An antibody Fv against a Sphingobium head-tail joining protein

How does an antibody grip a surface that offers so little side chain? This site on a head-tail joining protein from an unclassified Sphingobium centred on a loop rich in glycine and alanine, flanked by greasy strand residues and scattered charges. A binder had to accommodate exposed backbone, hydrophobic patches and charged groups side by side.

Target sequence: MRPDEEAALADIRAAFSETVIYTGAGLASKPIPAVRMEDGAPAFQGAGSTLRKITFEIAQADLPSEPRKGDLLVSDGVECKVIDRTRRDDVAAWWLVVQA

Starting Fv: VH: DVQLQESGPSLVKPSQTLSLTCSVTGDSVTSQAWSWIRKFPGNRLEYMGYVNENGDSLYNPSLKSRISITRDTSKNQYYLDLNSVTTEDTATYYCANILLEYWGQGTLVTVSA VL: DIVLTQSPATLSVTPGNSVSLSCRASQSVGYILHWYQQKSHESPRLLIKFANKRISGIPSRFSGSGSGTDFTLSINSVETEDFGMYFCQQDYNQRFTFGGGTKLEIK

The two are predicted to dock like this:
Amino acid sequence: MRPDEEAALADIRAAFSETVIYTGAGLASKPIPAVRMEDGAPAFQGAGSTLRKITFEIAQADLPSEPRKGDLLVSDGVECKVIDRTRRDDVAAWWLVVQA
Amino acid sequence: DVQLQESGPSLVKPSQTLSLTCSVTGDSVTSQAWSWIRKFPGNRLEYMGYVNENGDSLYNPSLKSRISITRDTSKNQYYLDLNSVTTEDTATYYCANILLEYWGQGTLVTVSA
Amino acid sequence: DIVLTQSPATLSVTPGNSVSLSCRASQSVGYILHWYQQKSHESPRLLIKFANKRISGIPSRFSGSGSGTDFTLSINSVETEDFGMYFCQQDYNQRFTFGGGTKLEIK
């Protein structure tokens, strides 16, 4: 990634990020910036069931190592477990699917 | 289910190094960070430090010059070394995971001449 | 270093009555404050995490509240099995500290 592209990504992340408290990947209850990426309405599961899946984008530079399933992410007081992760080298980030 | 068990000597002489082992079962020592905590006579708890998923350690600043926390991934164990002990280091020593959810049963270490 | 001050140091209660235990942080820890029980000859037991989230298997008579610097553990209708030490603990930003504890004893 070129330096000017890295600077632009940092500006976008700063504008849209929230602080989450992350435990895992070498961190312990560490406040880090994360961008919430909700792809619309809750997953439809039929009557009486709602699954909450949220994707957070976290810069690779903010995680000392690879995030794992079971890592803890706390957003606005809500405890979420990492259930899936996608490495996005094109934007130097991890996309973490979490579930409350 | 995760289980933790401390082992090591129950008596250490002043100026020596206190060395303890925590054996982890039900999880890998590389899957998360792992902690040492001690409880002094009089019920005061002190967090000593942890070794993380990458093998890097973070220590309580009050212990920084005397403490080492390491691990052995082949044995699924992690260790506490506390140098130059005094009678003030007499305590029950616990191992625990990073979130302090799973604790060993503790081992009393007495520092006495 | 974040100091947690628990009060009172000792709390005497008749079983069936309710109590509140206080934990005050020297600076804000947000909601990153946890409560433990330790009975004689046992390891600490996590009761409440993140100020108010009761751990699975902990009786509903235990509840936590607060944020920032002032936190409370409440025990409704204390039972004889509840006597022992209670500690608060924070680990905001990788810095772990414990409160001095409150001893809950029979009146």

Every structure here was predicted, and every binding verdict was computed from those models rather than measured. Residues marked VH or VL are the binder's, numbered sequentially along each chain; all others are the target's.

1. We began with VL Asn93 to Gly in CDR-L3. The asparagine paired its backbone with Ser29, hydrogen-bonded to Lys30 and lay against Pro31. With this swap, the binder ended up binding far worse in the prediction, and no reliable pose emerged. Glycine probably both removed useful contact and loosened a backbone that needed to stay aligned with the target's.

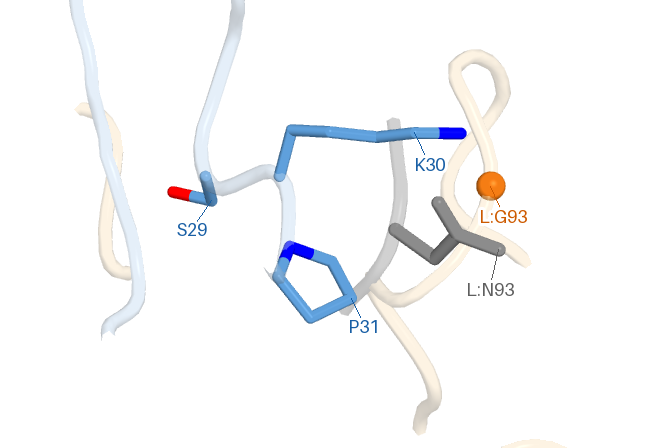
VL Asn93 to Gly near Ser29, Lys30 and Pro31, with the old side chain gray, the new residue orange and the target blue. In every panel, a dashed line is a polar contact in that particular model; the discussion ignores those that don't recur across predictions.

2. Next door came VL Tyr92 to Ser, replacing a ring that rested on Pro31. The binder bearing serine was predicted to stick far worse than the running best, and could not be placed with confidence. Aromatic faces pair well with proline rings, and serine presumably left that surface uncovered.

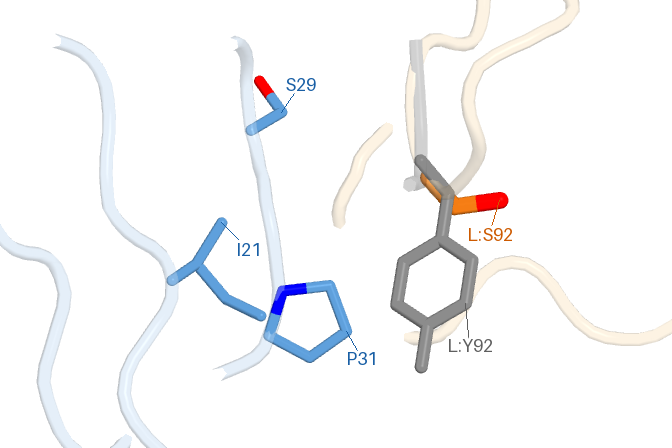
VL Tyr92 to Ser, laid onto the earlier pose, with Ile21, Ser29 and Pro31.

3. In CDR-H3, VH Leu99 to Arg changed a residue touching Thr23 and Leu72. With arginine introduced, computed affinity fell steeply and the docking became uncertain. A long, charged side chain likely suited this largely nonpolar patch poorly.

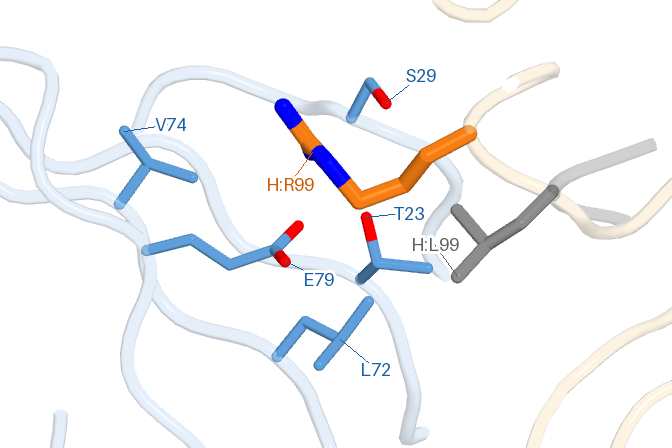
VH Leu99 to Arg, with Thr23, Ser29, Leu72, Val74 and Glu79.

4. VH Ser31 to Asn altered a CDR-H1 residue that only grazed Arg68. Honestly, this mutant looked like a wash in the model, and serine stayed. Asparagine brushed Arg68 just as lightly, suggesting that little depended on this edge contact.

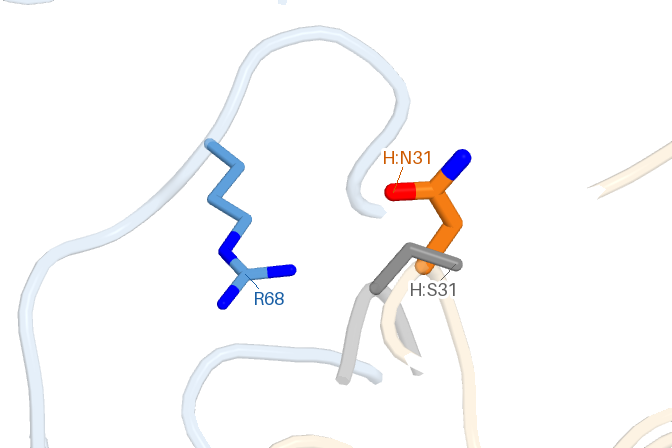
VH Ser31 to Asn beside Arg68.

5. VH Ile98 to Leu reshaped a CDR-H3 side chain that met Ala28. The leucine variant gained predicted affinity and became the running best. It still met Ala28, while VH Leu99 lost touch with Leu72. Moving the branch away from the backbone may have eased the fit, though the contacts alone did not explain the gain.

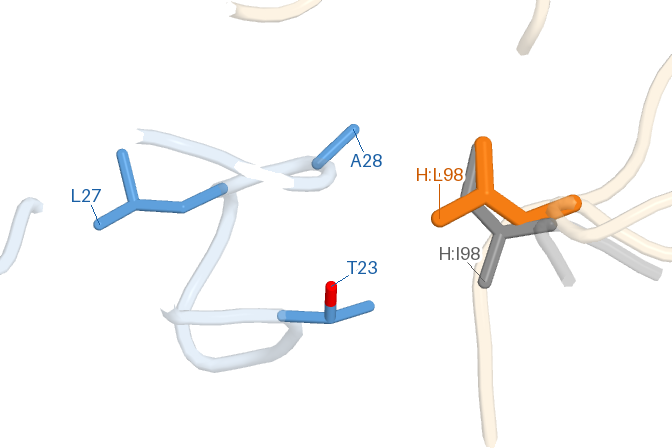
VH Ile98 to Leu, with Thr23, Leu27 and Ala28.

6. VH Tyr50 to Trp enlarged another neighbour of Ala28, this time from CDR-H2. As for this swap, the binder ended up with far weaker predicted binding and no trustworthy pose. With several side chains gathered around one alanine, there was probably no room for an indole.

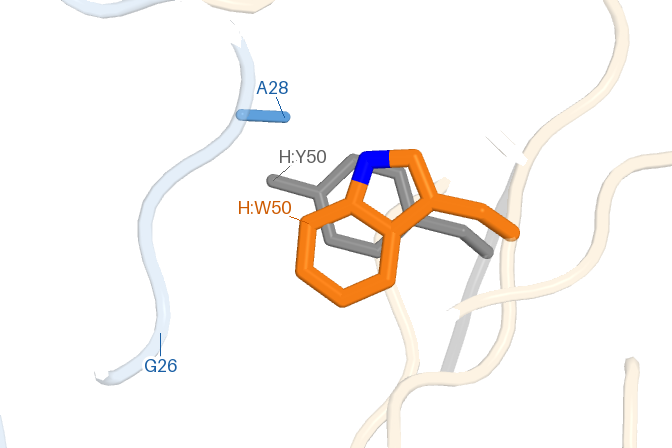
VH Tyr50 to Trp near Gly26 and Ala28.

7. VL Ile32 to Gln put a polar group in CDR-L1 where isoleucine had touched Ile21. The binder bearing glutamine was predicted to stick better than the running best, and replaced it. Glutamine kept the Ile21 contact, and VH Asn52 gained a hydrogen bond to the Gly26 backbone. VL Tyr31 shifted from Val74 to Asp76, while VL Asp91 traded its hydrogen bond with Ser29 for simple packing. An unbranched side chain may have let the whole interface settle.

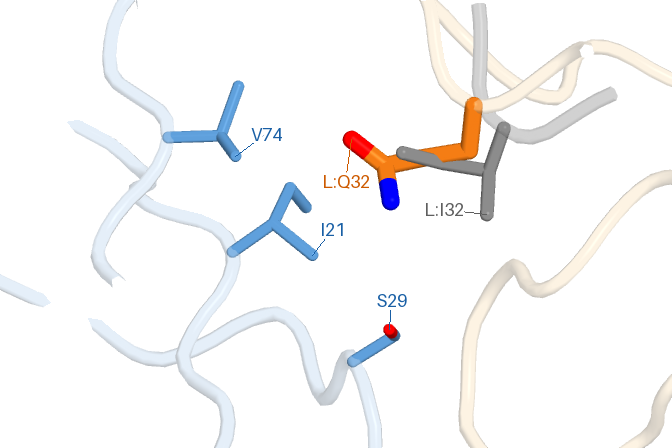
VL Ile32 to Gln, with Ile21, Ser29 and Val74.

8. VL Tyr31 to Lys replaced the CDR-L1 ring that now lay across Asp76 and Gly77. With lysine introduced, modelled affinity fell, so tyrosine stayed. Lysine touched Gly77 but formed no salt bridge with Asp76, and VL Phe96 lost contact with Ala28. This turn apparently preferred a flat ring to a flexible positive charge.

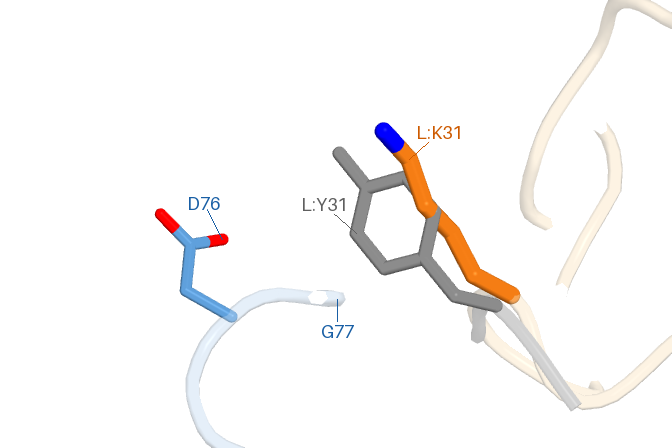
VL Tyr31 to Lys beside Asp76 and Gly77.

9. VH Glu53 to Val changed a CDR-H2 residue that lay against Gly24 and hydrogen-bonded to the backbone of Ala25 and Gly26. This mutant looked like a large step backward in the prediction, which found no dependable pose. Valine's side chain cannot accept hydrogen bonds, so the loop's amides likely lost their partner.

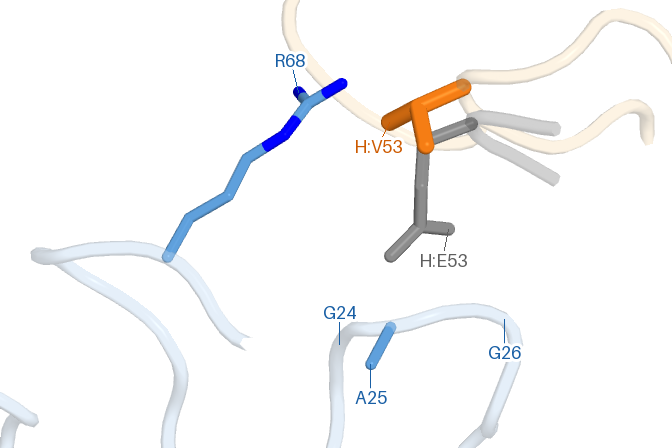
VH Glu53 to Val, laid onto the earlier pose, with Gly24, Ala25, Gly26 and Arg68.

10. At the same position, VH Glu53 to Asp shortened the side chain addressing that backbone. The aspartate variant lost predicted affinity, less severely than valine, and glutamate stayed. Aspartate kept the Gly24 contact and the hydrogen bonds, but sat close to the similarly charged Asp71. Shorter reach, perhaps with some repulsion, may have made those bonds costlier.

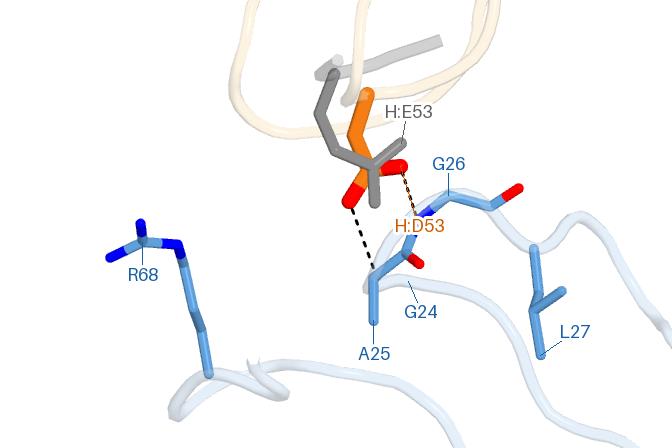
VH Glu53 to Asp, with Gly24, Ala25, Gly26, Leu27 and Arg68.

11. VH Ala33 to Gly removed a methyl from CDR-H1 that had no consistent contact with the target. With this swap, the binder ended up binding better in the model, giving a new running best. Glycine made no lasting contact either. Any explanation had to be indirect, perhaps extra room or backbone freedom for neighbouring residues.

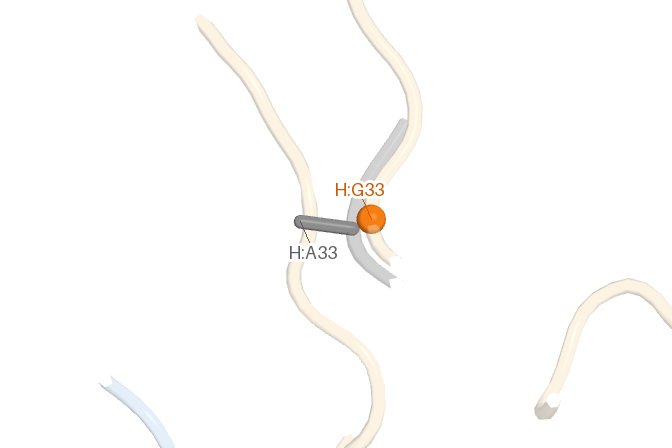
VH Ala33 to Gly, with no target residue close enough to be drawn.

12. VL Tyr92 to His returned to the CDR-L3 ring, which by now touched Ile21 as well as Pro31. The binder bearing histidine was predicted to stick far worse than the running best, and its placement was unreliable. Aromaticity alone seemed insufficient, probably because imidazole was too small and polar for this patch.

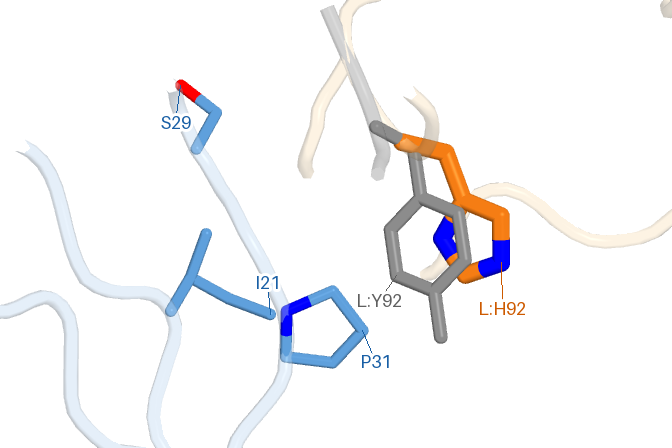
VL Tyr92 to His, laid onto the earlier pose, with Ile21, Ser29 and Pro31.

13. VL Tyr92 to Trp offered Ile21 and Pro31 a larger ring. With tryptophan introduced, predicted affinity held steady, and tyrosine was retained. Tryptophan kept both contacts, and VH Leu99 regained a lapsed contact with Thr23. Alongside serine and histidine, this suggested that broad hydrophobic cover mattered more than the tyrosine hydroxyl.

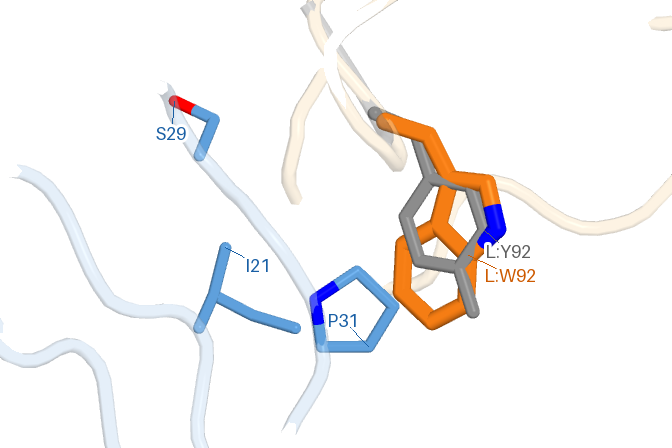
VL Tyr92 to Trp, with Ile21, Ser29 and Pro31.

14. VL Asp91 to Leu replaced the CDR-L3 acid nestled against Ser29. Honestly, the modelled mutant looked like a major step backward. The binder adopted a different pose, with leucine against Ile12, outside the original site. The spot beside Ser29 likely needed something compact and polar, and the new greasy contact did not compensate.

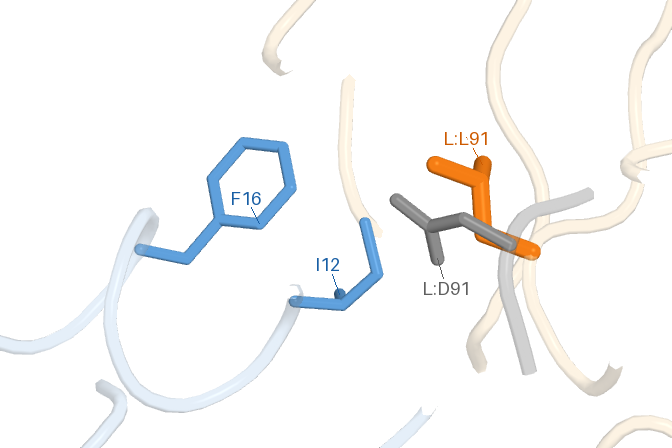
VL Asp91 to Leu, with the old binder laid onto the new pose near Ile12 and Phe16.

15. VH Tyr50 to His put a smaller ring in place of the one against Ala28. The histidine variant roughly kept its predicted affinity and was not carried forward. Histidine only skimmed Ala28, but VH Asn52 gained packing with Gly26 and VH Leu99 with Thr23, while VH Glu53 came near Asp71. These shifts may have balanced out, and the position seemed to tolerate shrinking better than growth.

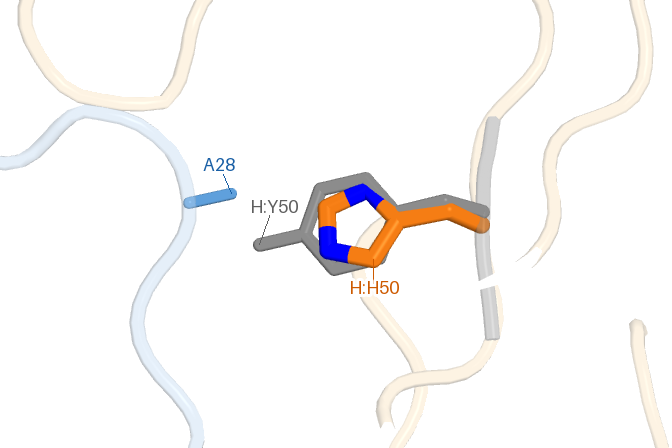
VH Tyr50 to His beside Ala28.

The best design overall was the variant from paragraph 11, carrying VH Ile98 to Leu, VL Ile32 to Gln and VH Ala33 to Gly. It was predicted to bind far better than the starting Fv, with a confidently modelled interface.

Final Fv: VH: DVQLQESGPSLVKPSQTLSLTCSVTGDSVTSQGWSWIRKFPGNRLEYMGYVNENGDSLYNPSLKSRISITRDTSKNQYYLDLNSVTTEDTATYYCANLLLEYWGQGTLVTVSA VL: DIVLTQSPATLSVTPGNSVSLSCRASQSVGYQLHWYQQKSHESPRLLIKFANKRISGIPSRFSGSGSGTDFTLSINSVETEDFGMYFCQQDYNQRFTFGGGTKLEIK

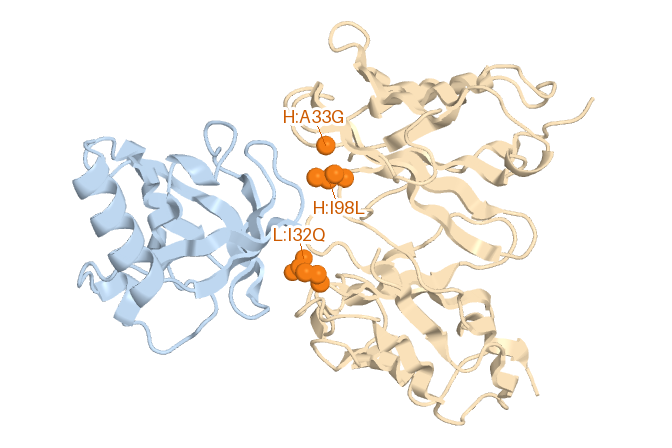
The final complex, with the target pale blue, the binder pale orange and side chains changed from the start as orange spheres.

So what did this target want? The predictions favored a close embrace of the stretch from Gly24 to Pro31. Its exposed backbone called for a full-length glutamate at VH 53, with VH Asn52 alongside, and for backbone pairing from VL Asn93 and VL Gln94. Ala28 sat among VH Tyr50, VH Leu98, VL Gln94 and VL Phe96, where leucine outdid isoleucine at VH 98. Ile21 and Pro31 favored tyrosine or tryptophan at VL 92, with glutamine at VL 32, while the Asp76 and Gly77 turn favored tyrosine at VL 31. Away from direct contact, glycine was preferred at VH 33.

Around the rim, VH Thr30 bonded to Arg68, VH Asn54 to Ser65, and VL Lys49 to Glu79, while VL Phe50 covered Val74 and Glu79. None of these was varied, nor was VH Glu101, whose charge lay close to that of Glu79.

The predictions argued against glycine at VL 93, small polar residues at VL 92, leucine at VL 91, tryptophan at VH 50, and a shorter or nonpolar side chain at VH 53. They also disfavored positive charges at VH 99 and VL 31, despite the target's nearby acids.